# Nanobody substitutions against a DUF3224 domain-containing protein

The target is a DUF3224 domain-containing protein from Jaapia argillacea MUCL 33604.

Target sequence: MPSIYTSTVMNKWDEDQTIEDTPRVTPAHAIFDLPEVKGKTATELIMSHLPDGNAAYVYAETITAEDFDGKKGSFIVQGSGIWDGKEHKATGTFEVVEGSGTGELKGIKGKGFSENTPKHGYRFEVTF

Starting nanobody, numbered sequentially along the chain: EVQLVESGGGLVQAGGSLRLSCVASGIIIKNNLIAWYRQPPGNERDWVATIFALNKYYADSVKGRFTVSRDNAKNTLYLQMNSLEPEDTATYYCWDYFTDIWGQGTLVTVSS

Computed backbone of the complex, before any changes:
Amino acid sequence: MPSIYTSTVMNKWDEDQTIEDTPRVTPAHAIFDLPEVKGKTATELIMSHLPDGNAAYVYAETITAEDFDGKKGSFIVQGSGIWDGKEHKATGTFEVVEGSGTGELKGIKGKGFSENTPKHGYRFEVTF
Amino acid sequence: EVQLVESGGGLVQAGGSLRLSCVASGIIIKNNLIAWYRQPPGNERDWVATIFALNKYYADSVKGRFTVSRDNAKNTLYLQMNSLEPEDTATYYCWDYFTDIWGQGTLVTVSS
């Protein structure tokens, strides 16, 4: 099955910066640009920061793209991951929320992965 | 154009302190993941510390002695190095994760 890939480029990260203690749970709001699909995300995360500098997170995000395998539209994914503070790497998995596709992405379903080779990006395994 | 410029290195006695600066242009460090690395003479670069929003991360070898911070108004990252040991002798670099840009480095020499 062919995979669709995009790097992720942080556009905005807005996390509560008033409390530094660990362990802690903090919400974050983020926007990532997705160059390879001419898109961006609107991302909501819950970060669980650990004393050792690592974090676990869960999130939901709307992906809007002008060129997702030649298609224009939007969809929602939900996922989770682990942030390795020493290696500066986020890895995880996500699933498309069935029924969330719009435009030419109507009917999109499947899953994807957060990977680092060498930059952080998404690899999608989806059908339409 | 993204540029990172380190300064503040020098010669210091063991047990002493130094503060390194990394001035950024072309990026806004508040929104980015920025790290300090060091390269001891004849060795590979080792990670030292990272700041990302309020999240601060330290290598075990410097934890408790080094503190990373930033001044958003000056777009500048700092590394406060206390209780310096000869093993801390290295060229110190700042690095921006998202652009993969490195500074030119600043040399720290810790004499015994």

Every structure and binding outcome here comes from computation rather than measurement.

## Design 1: p.Asn55Gln + p.Phe98Glu

The binder's Asn55, in CDR2, hydrogen-bonds to target Arg24 and His49, and its Phe98, in CDR3, rests against target Met10. With glutamine and glutamate in their places, the nanobody is predicted to bind worse, so the starting sequence remains the working design.

The variant has no reliable modelled position on the target. A longer amide could misalign the hydrogen bonds, or a charge could be unwelcome beside Met10, but the two effects cannot be separated.

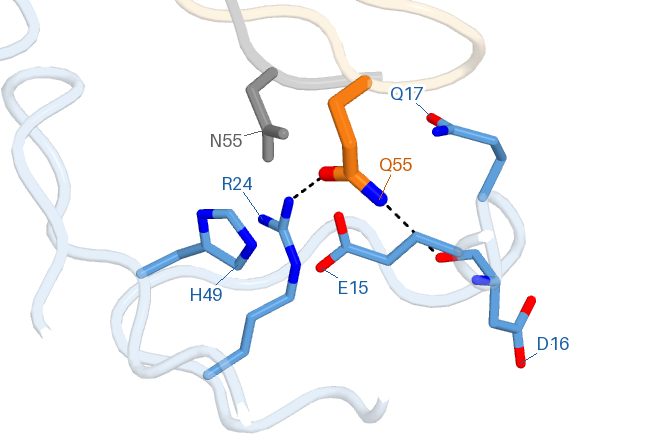
The p.Asn55Gln site with target Gln17, Arg24 and His49, showing the old side chain in gray, the new one in orange and target residues in blue. These views use one predicted model apiece and draw its polar contacts as dashes; only those that persist from model to model count as bonds in the text.

## Design 2: p.Phe98Asn

Here only the binder's Phe98 changes, trading the ring that lies against target Met10 for a small amide. The result is predicted to bind better and becomes the working design.

Asn98 only grazes target Met10 and Lys119, and binder Arg70 loses its hydrogen bond to target Gln17. These contacts do not explain the gain, although later models of the working design show Asn98 hydrogen-bonding to the Met10 backbone.

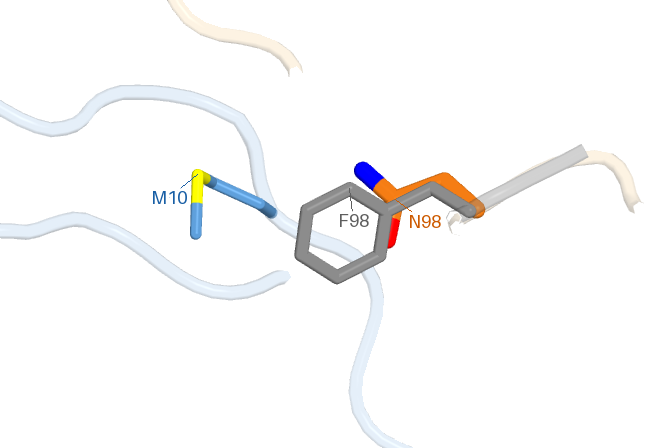
The p.Phe98Asn substitution beside target Met10.

## Design 3: p.Asn31Asp + p.Leu54Ile + p.Tyr57His

In the binder's CDR1, Asn31 lightly touches the target strand from Met10 to Trp13. In CDR2, Leu54 lies against target Gln17, while Tyr57 covers target Gly53 and Gly85 and hydrogen-bonds to Trp83. This design is predicted to bind better, and all three substitutions carry forward.

Asp31 stays peripheral, and Ile54 reaches target Glu20 as well as Gln17. His57 fits against target Asp52, Gly53 and Gly85, with a hydrogen bond to the Gly85 backbone. Among other shifts, binder Tyr37 gains a hydrogen bond to target His88, and binder Tyr97 takes over from Phe52 in contacting target Trp83. The smaller histidine ring may suit the backbone exposed by the two glycines, but no substitution can be credited alone.

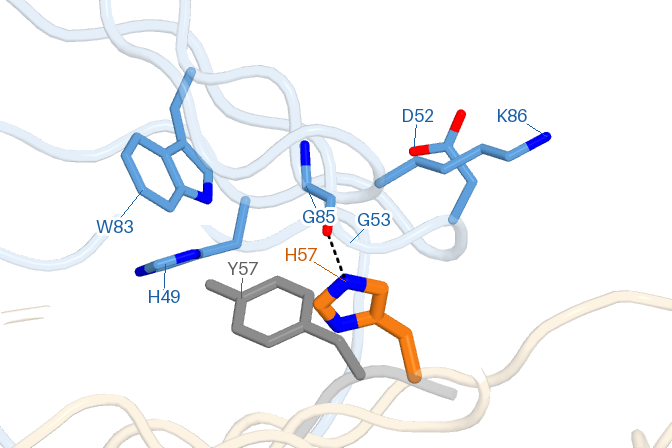
The p.Tyr57His substitution among target Asp52, Gly53, Trp83 and Gly85.

## Design 4: p.Lys30Ser + p.Asn55Asp

The binder's Lys30, in CDR1, has no lasting contact with the target, whereas its Asn55 hydrogen-bonds to target Arg24 and leans on His49. Predicted binding is about the same with serine and aspartate, and neither is kept.

Ser30 also stays clear of the target. Asp55 forms a salt bridge with Arg24 but gives up His49, and binder Lys63 gains a salt bridge with target Asp52. The new charge pairs may only offset the lost packing and the cost of shedding water.

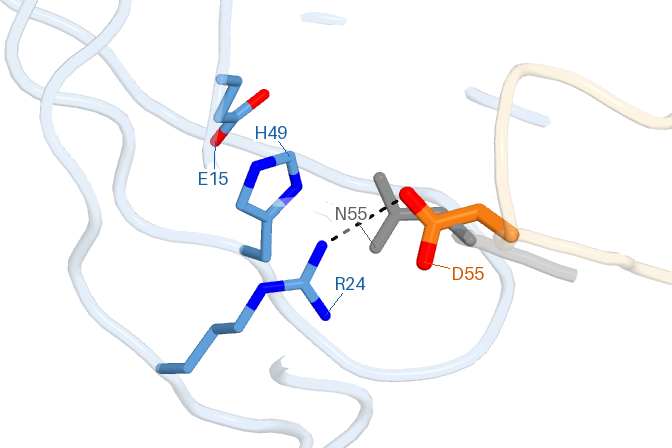
The p.Asn55Asp substitution with target Glu15, Arg24 and His49.

## Design 5: p.Leu33Phe + p.Ile54Leu + p.His57Asn

Binder Leu33, in CDR1, sits against target Trp83 and His88. Binder Ile54 meets target Gln17 and Glu20, and binder His57 covers target Asp52, Gly53 and Gly85 while bonding to the Gly85 backbone. The variant is predicted to bind far worse and is dropped.

No dependable bound structure emerges. Phenylalanine may crowd the target's rings, and asparagine may be too short to stand in for histidine. Leucine at 54 was present in earlier working designs, making it a less likely cause.

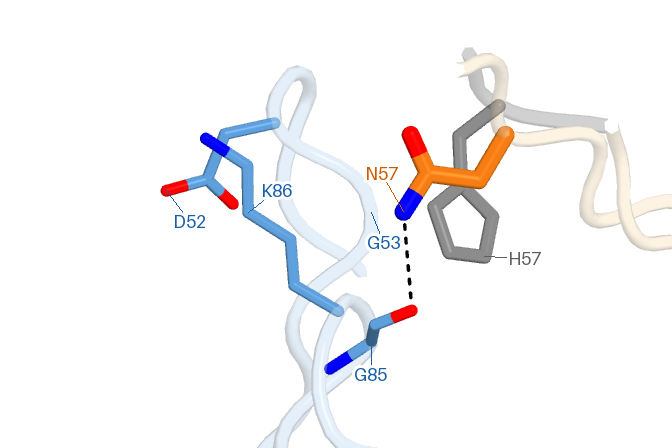
The p.His57Asn substitution with target Asp52, Gly53, Gly85 and Lys86.

## Design 6: p.Asn98Leu

In the working design, Asn98 nestles against target Val9 and Met10 and hydrogen-bonds to the Met10 backbone. With leucine there, the nanobody is predicted to bind much worse, so asparagine stays.

Leu98 makes only glancing contact with the same two residues. It is similar in size to asparagine, but its side chain cannot hydrogen-bond. Together with the earlier gain over phenylalanine, this suggests that the target strand favors a polar partner for its backbone over added hydrophobic surface.

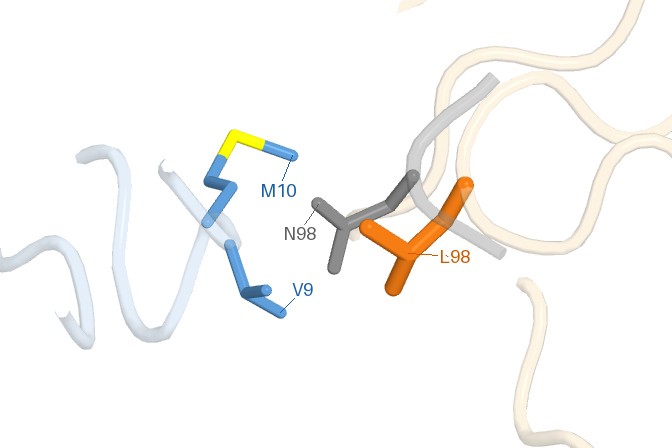
The p.Asn98Leu substitution next to target Val9 and Met10.

## Design 7: p.Asn32Gly + p.Thr50Gly + p.Ala53Val

The binder's Asn32 and Ala53 brush target Met10 and Gln17, respectively, and its Thr50, in CDR2, hydrogen-bonds to target His88. Replacing all three gives a design predicted to bind far worse, and the working design stands.

The prediction cannot place this variant with confidence. Glycine at 50 removes the hydroxyl available to His88, two new glycines may loosen the loops, and valine may be too bulky at 53. Any of these could contribute.

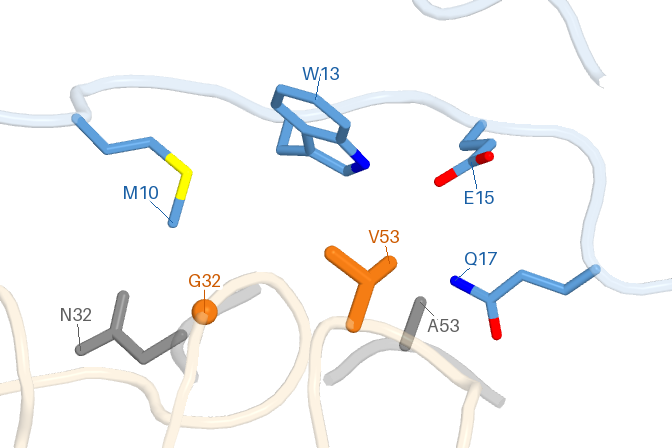
The p.Ala53Val and p.Asn32Gly substitutions, laid onto the working design's pose, with target Met10, Trp13, Glu15 and Gln17.

## Design 8: p.Phe52Arg + p.Ile54Ser + p.Asn55Tyr

All three positions lie in the binder's CDR2. Phe52 presses on target Met10 and Trp13, Ile54 on target Gln17 and Glu20, and Asn55 bonds to target Arg24 while touching His49. The combination is predicted to bind much worse and is set aside.

Arg52 keeps Trp13 but loses Met10. Ser54 touches Gln17 and bonds to its backbone but loses Glu20, and Tyr55 lies against Arg24 without a hydrogen bond. Binder His57 also loses its bond to target Gly85. The new backbone bond apparently cannot repay these losses.

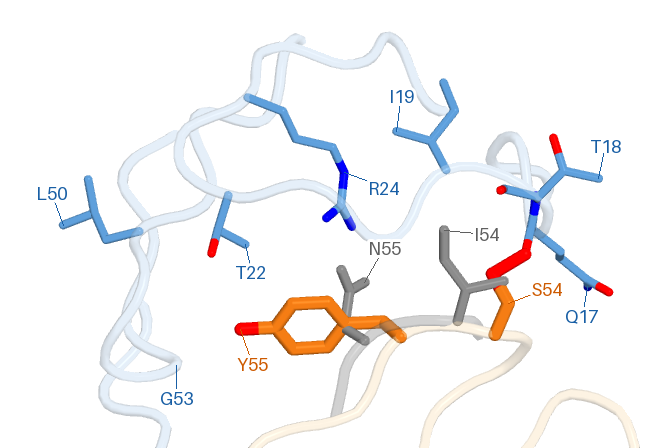
The p.Ile54Ser and p.Asn55Tyr substitutions with target Gln17, Ile19, Thr22 and Arg24.

## Design 9: p.Ile34Leu

The binder's Ile34, in CDR1, makes no persistent contact with the target. The leucine variant is predicted to bind about as well as the working design and is not adopted.

Leu34 is likewise out of contact, though binder Asn55 no longer rests on target His49. Exchanging similar hydrophobic side chains away from the contact surface probably changes little.

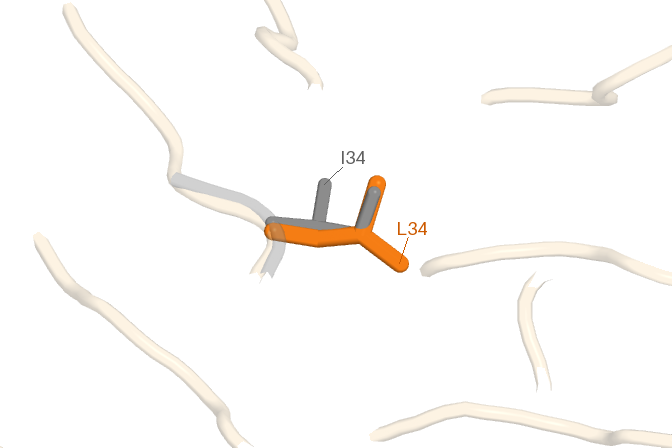
The p.Ile34Leu substitution, with no target residue near enough to draw.

## Design 10: p.Leu33Ala

This substitution shortens binder Leu33, which spans target Trp83 and His88. The design is predicted to bind worse, and leucine is retained.

Ala33 reaches only Trp83. Binder Thr50, Phe52 and Ile54 pick up packing contacts, but the hydrogen bonds from binder Asn55 to target Arg24 and from binder His57 to target Gly85 disappear. Leucine's bulk may help seat the nanobody so that CDR2 lines up with its partners.

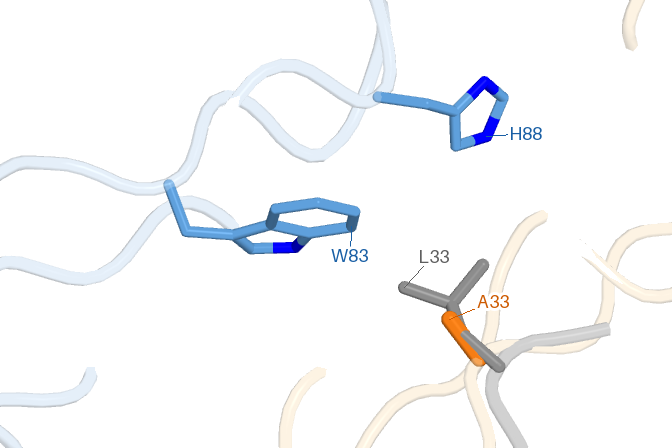
The p.Leu33Ala substitution facing target Trp83 and His88.

## Design 11: p.Asn32His + p.Ile34Leu + p.Asn55Asp

On the binder, Asn32 skims target Met10, Ile34 has no steady partner, and Asn55 bonds to target Arg24 and touches His49. Changed together, they yield a nanobody predicted to bind better, which becomes the working design.

Asp55 forms a salt bridge with Arg24, while His32 and Leu34 make no lasting target contact. Binder Leu33 loses target His88, and binder Asn98 loses target Val9. Designs carrying Asp55 or Leu34 showed no gain earlier, which points to His32 or to the combination, but the contacts do not settle the matter.

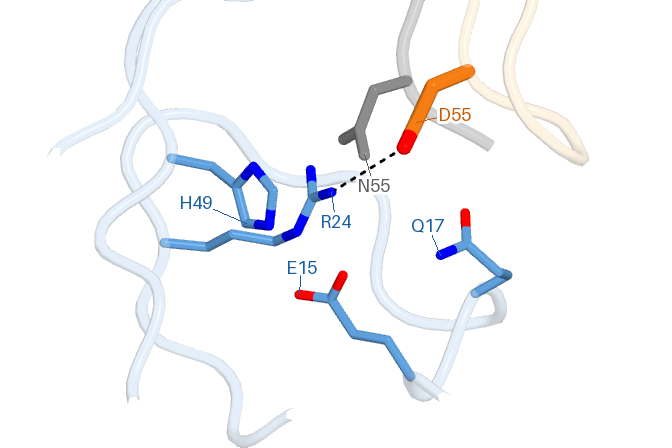
The p.Asn55Asp substitution with target Glu15, Gln17, Arg24 and His49.

## Design 12: p.Ala35Ser + p.Phe52Leu + p.Asn98Met

Binder Ala35, in CDR1, just reaches target His88. Binder Phe52 lies against target Met10 and Trp13, and binder Asn98 touches Met10 and bonds to its backbone. This variant is predicted to bind far worse and goes no further.

Its placement on the target is uncertain. Methionine at 98 lacks asparagine's amide, as leucine did, and leucine at 52 removes an aromatic partner for Trp13. Both are plausible costs, and serine at 35 cannot be ruled out.

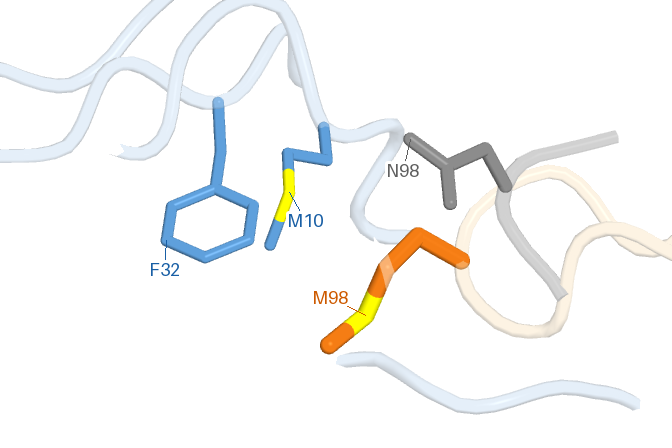
The p.Asn98Met substitution with target Met10 and Phe32.

## Design 13: p.Ala35Gln

The binder's Ala35, in faint contact with target His88, is now changed alone. With glutamine, the nanobody is predicted to bind much worse, so alanine remains.

There is no trustworthy pose from which to read new contacts. In the working design, binder Tyr37, Trp47, Thr50 and Trp95 already surround His88, so a long polar side chain probably has no room.

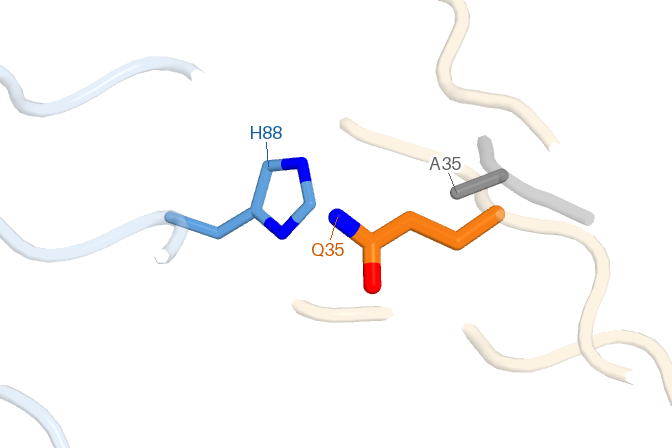
The p.Ala35Gln substitution beside target His88.

## Design 14: p.Leu33Tyr + p.Phe52Trp

Binder Leu33 contacts target Trp83, and binder Phe52 contacts target Met10 and Trp13. Enlarging both gives a design predicted to bind far worse, and neither substitution is kept.

Tyr33 hydrogen-bonds to Trp83 and lies against both it and target His88. Trp52 retains the same partners, and binder His57 gains a bond to the backbone of target Pro51. These contacts do not account for the loss, though the larger rings may strain the fit.

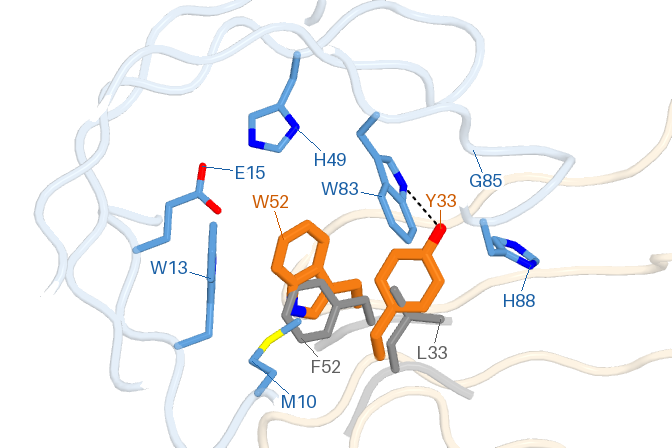
The p.Leu33Tyr and p.Phe52Trp substitutions with target Met10, Trp13, Trp83 and His88.

## Design 15: p.Lys30Ser + p.Ala53Gly

The binder's Lys30 has no stable target contact, while its Ala53 now rests against target Gln17. With serine and glycine, the nanobody is predicted to bind better, and both enter the working design.

Ser30 remains out of contact and binder Gly53 only brushes Gln17, but binder Asp31 gains a hydrogen bond to the backbone of target Trp13. Glycine may let the loops settle closer to that strand. Ser30 brought no gain when paired with Asp55 earlier, but neither substitution here is tested alone.

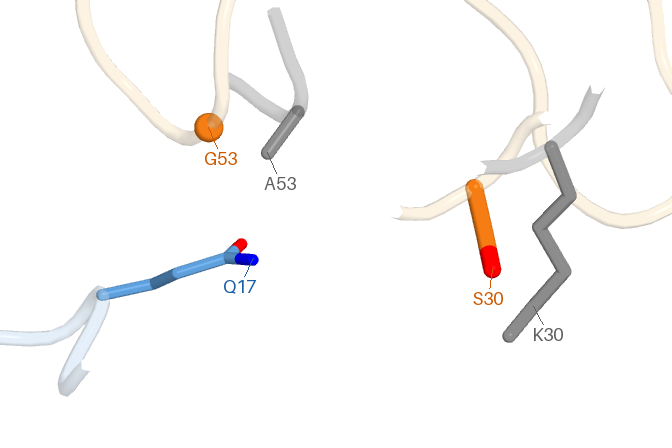
The p.Ala53Gly and p.Lys30Ser substitutions with target Gln17.

## Design 16: p.Gly53Ser + p.Tyr97Arg + p.Asp100Glu

Binder Gly53 grazes target Gln17. In CDR3, Tyr97 lies against target Met10 and Trp83, and Asp100 is in marginal contact with target Lys119. The substituted design is predicted to bind much worse, leaving the working design unchanged.

The model finds no convincing bound arrangement. Placing charged arginine against two hydrophobic residues is a plausible cause, though the other substitutions may contribute.

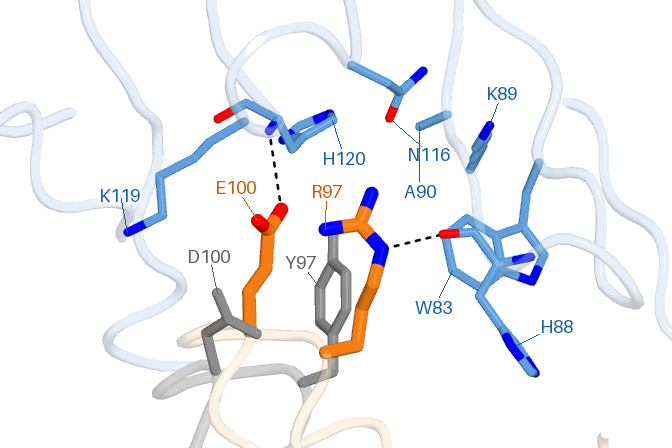
The p.Tyr97Arg and p.Asp100Glu substitutions with target Trp83, His88, Lys119 and His120.

## The resulting nanobody

Design 15 is the best overall. It has a confidently modelled interface and is predicted to bind far better than the start. It carries p.Lys30Ser + p.Asn31Asp + p.Asn32His + p.Ile34Leu + p.Ala53Gly + p.Leu54Ile + p.Asn55Asp + p.Tyr57His + p.Phe98Asn.

Final sequence: EVQLVESGGGLVQAGGSLRLSCVASGIIISDHLLAWYRQPPGNERDWVATIFGIDKHYADSVKGRFTVSRDNAKNTLYLQMNSLEPEDTATYYCWDYNTDIWGQGTLVTVSS

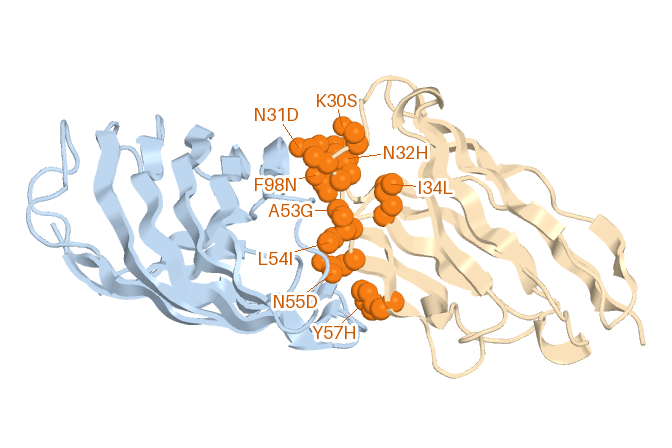
The final complex, with the target in pale blue, the binder in pale orange and side chains that differ from the start as orange spheres.

## What this target wants from a binder

The predictions favor a closely fitted hydrophobic center, with binder Leu33, Phe52 and Tyr97 covering target Met10, Trp13 and Trp83. Beside it, binder Tyr37, Trp47, Thr50 and Trp95 enclose target His88 with aromatic rings and hydrogen bonds, and a small alanine suits position 35. The roles of Tyr37, Trp47 and Trp95 rest on modelled contacts alone.

Around that center, they favor compact polar side chains that reach the target backbone: binder Asn98 to Met10, His57 to Gly85 and Asp31 to Trp13. Asn98 has the clearest support from single substitutions. Binder Ile54 covers target Gln17, Glu20 and Arg24, with glycine or alanine beside it at 53. Salt bridges from binder Asp55 to target Arg24 and from binder Lys63 to target Asp52 fit this interface, but are not shown to improve predicted binding by themselves.

The predictions disfavor a hydrophobic residue at binder position 98, glutamine at 35 and alanine at 33. On the weaker evidence of combined substitutions, they also disfavor an aromatic ring at 33 and replacement of Thr50, Phe52 or Tyr97.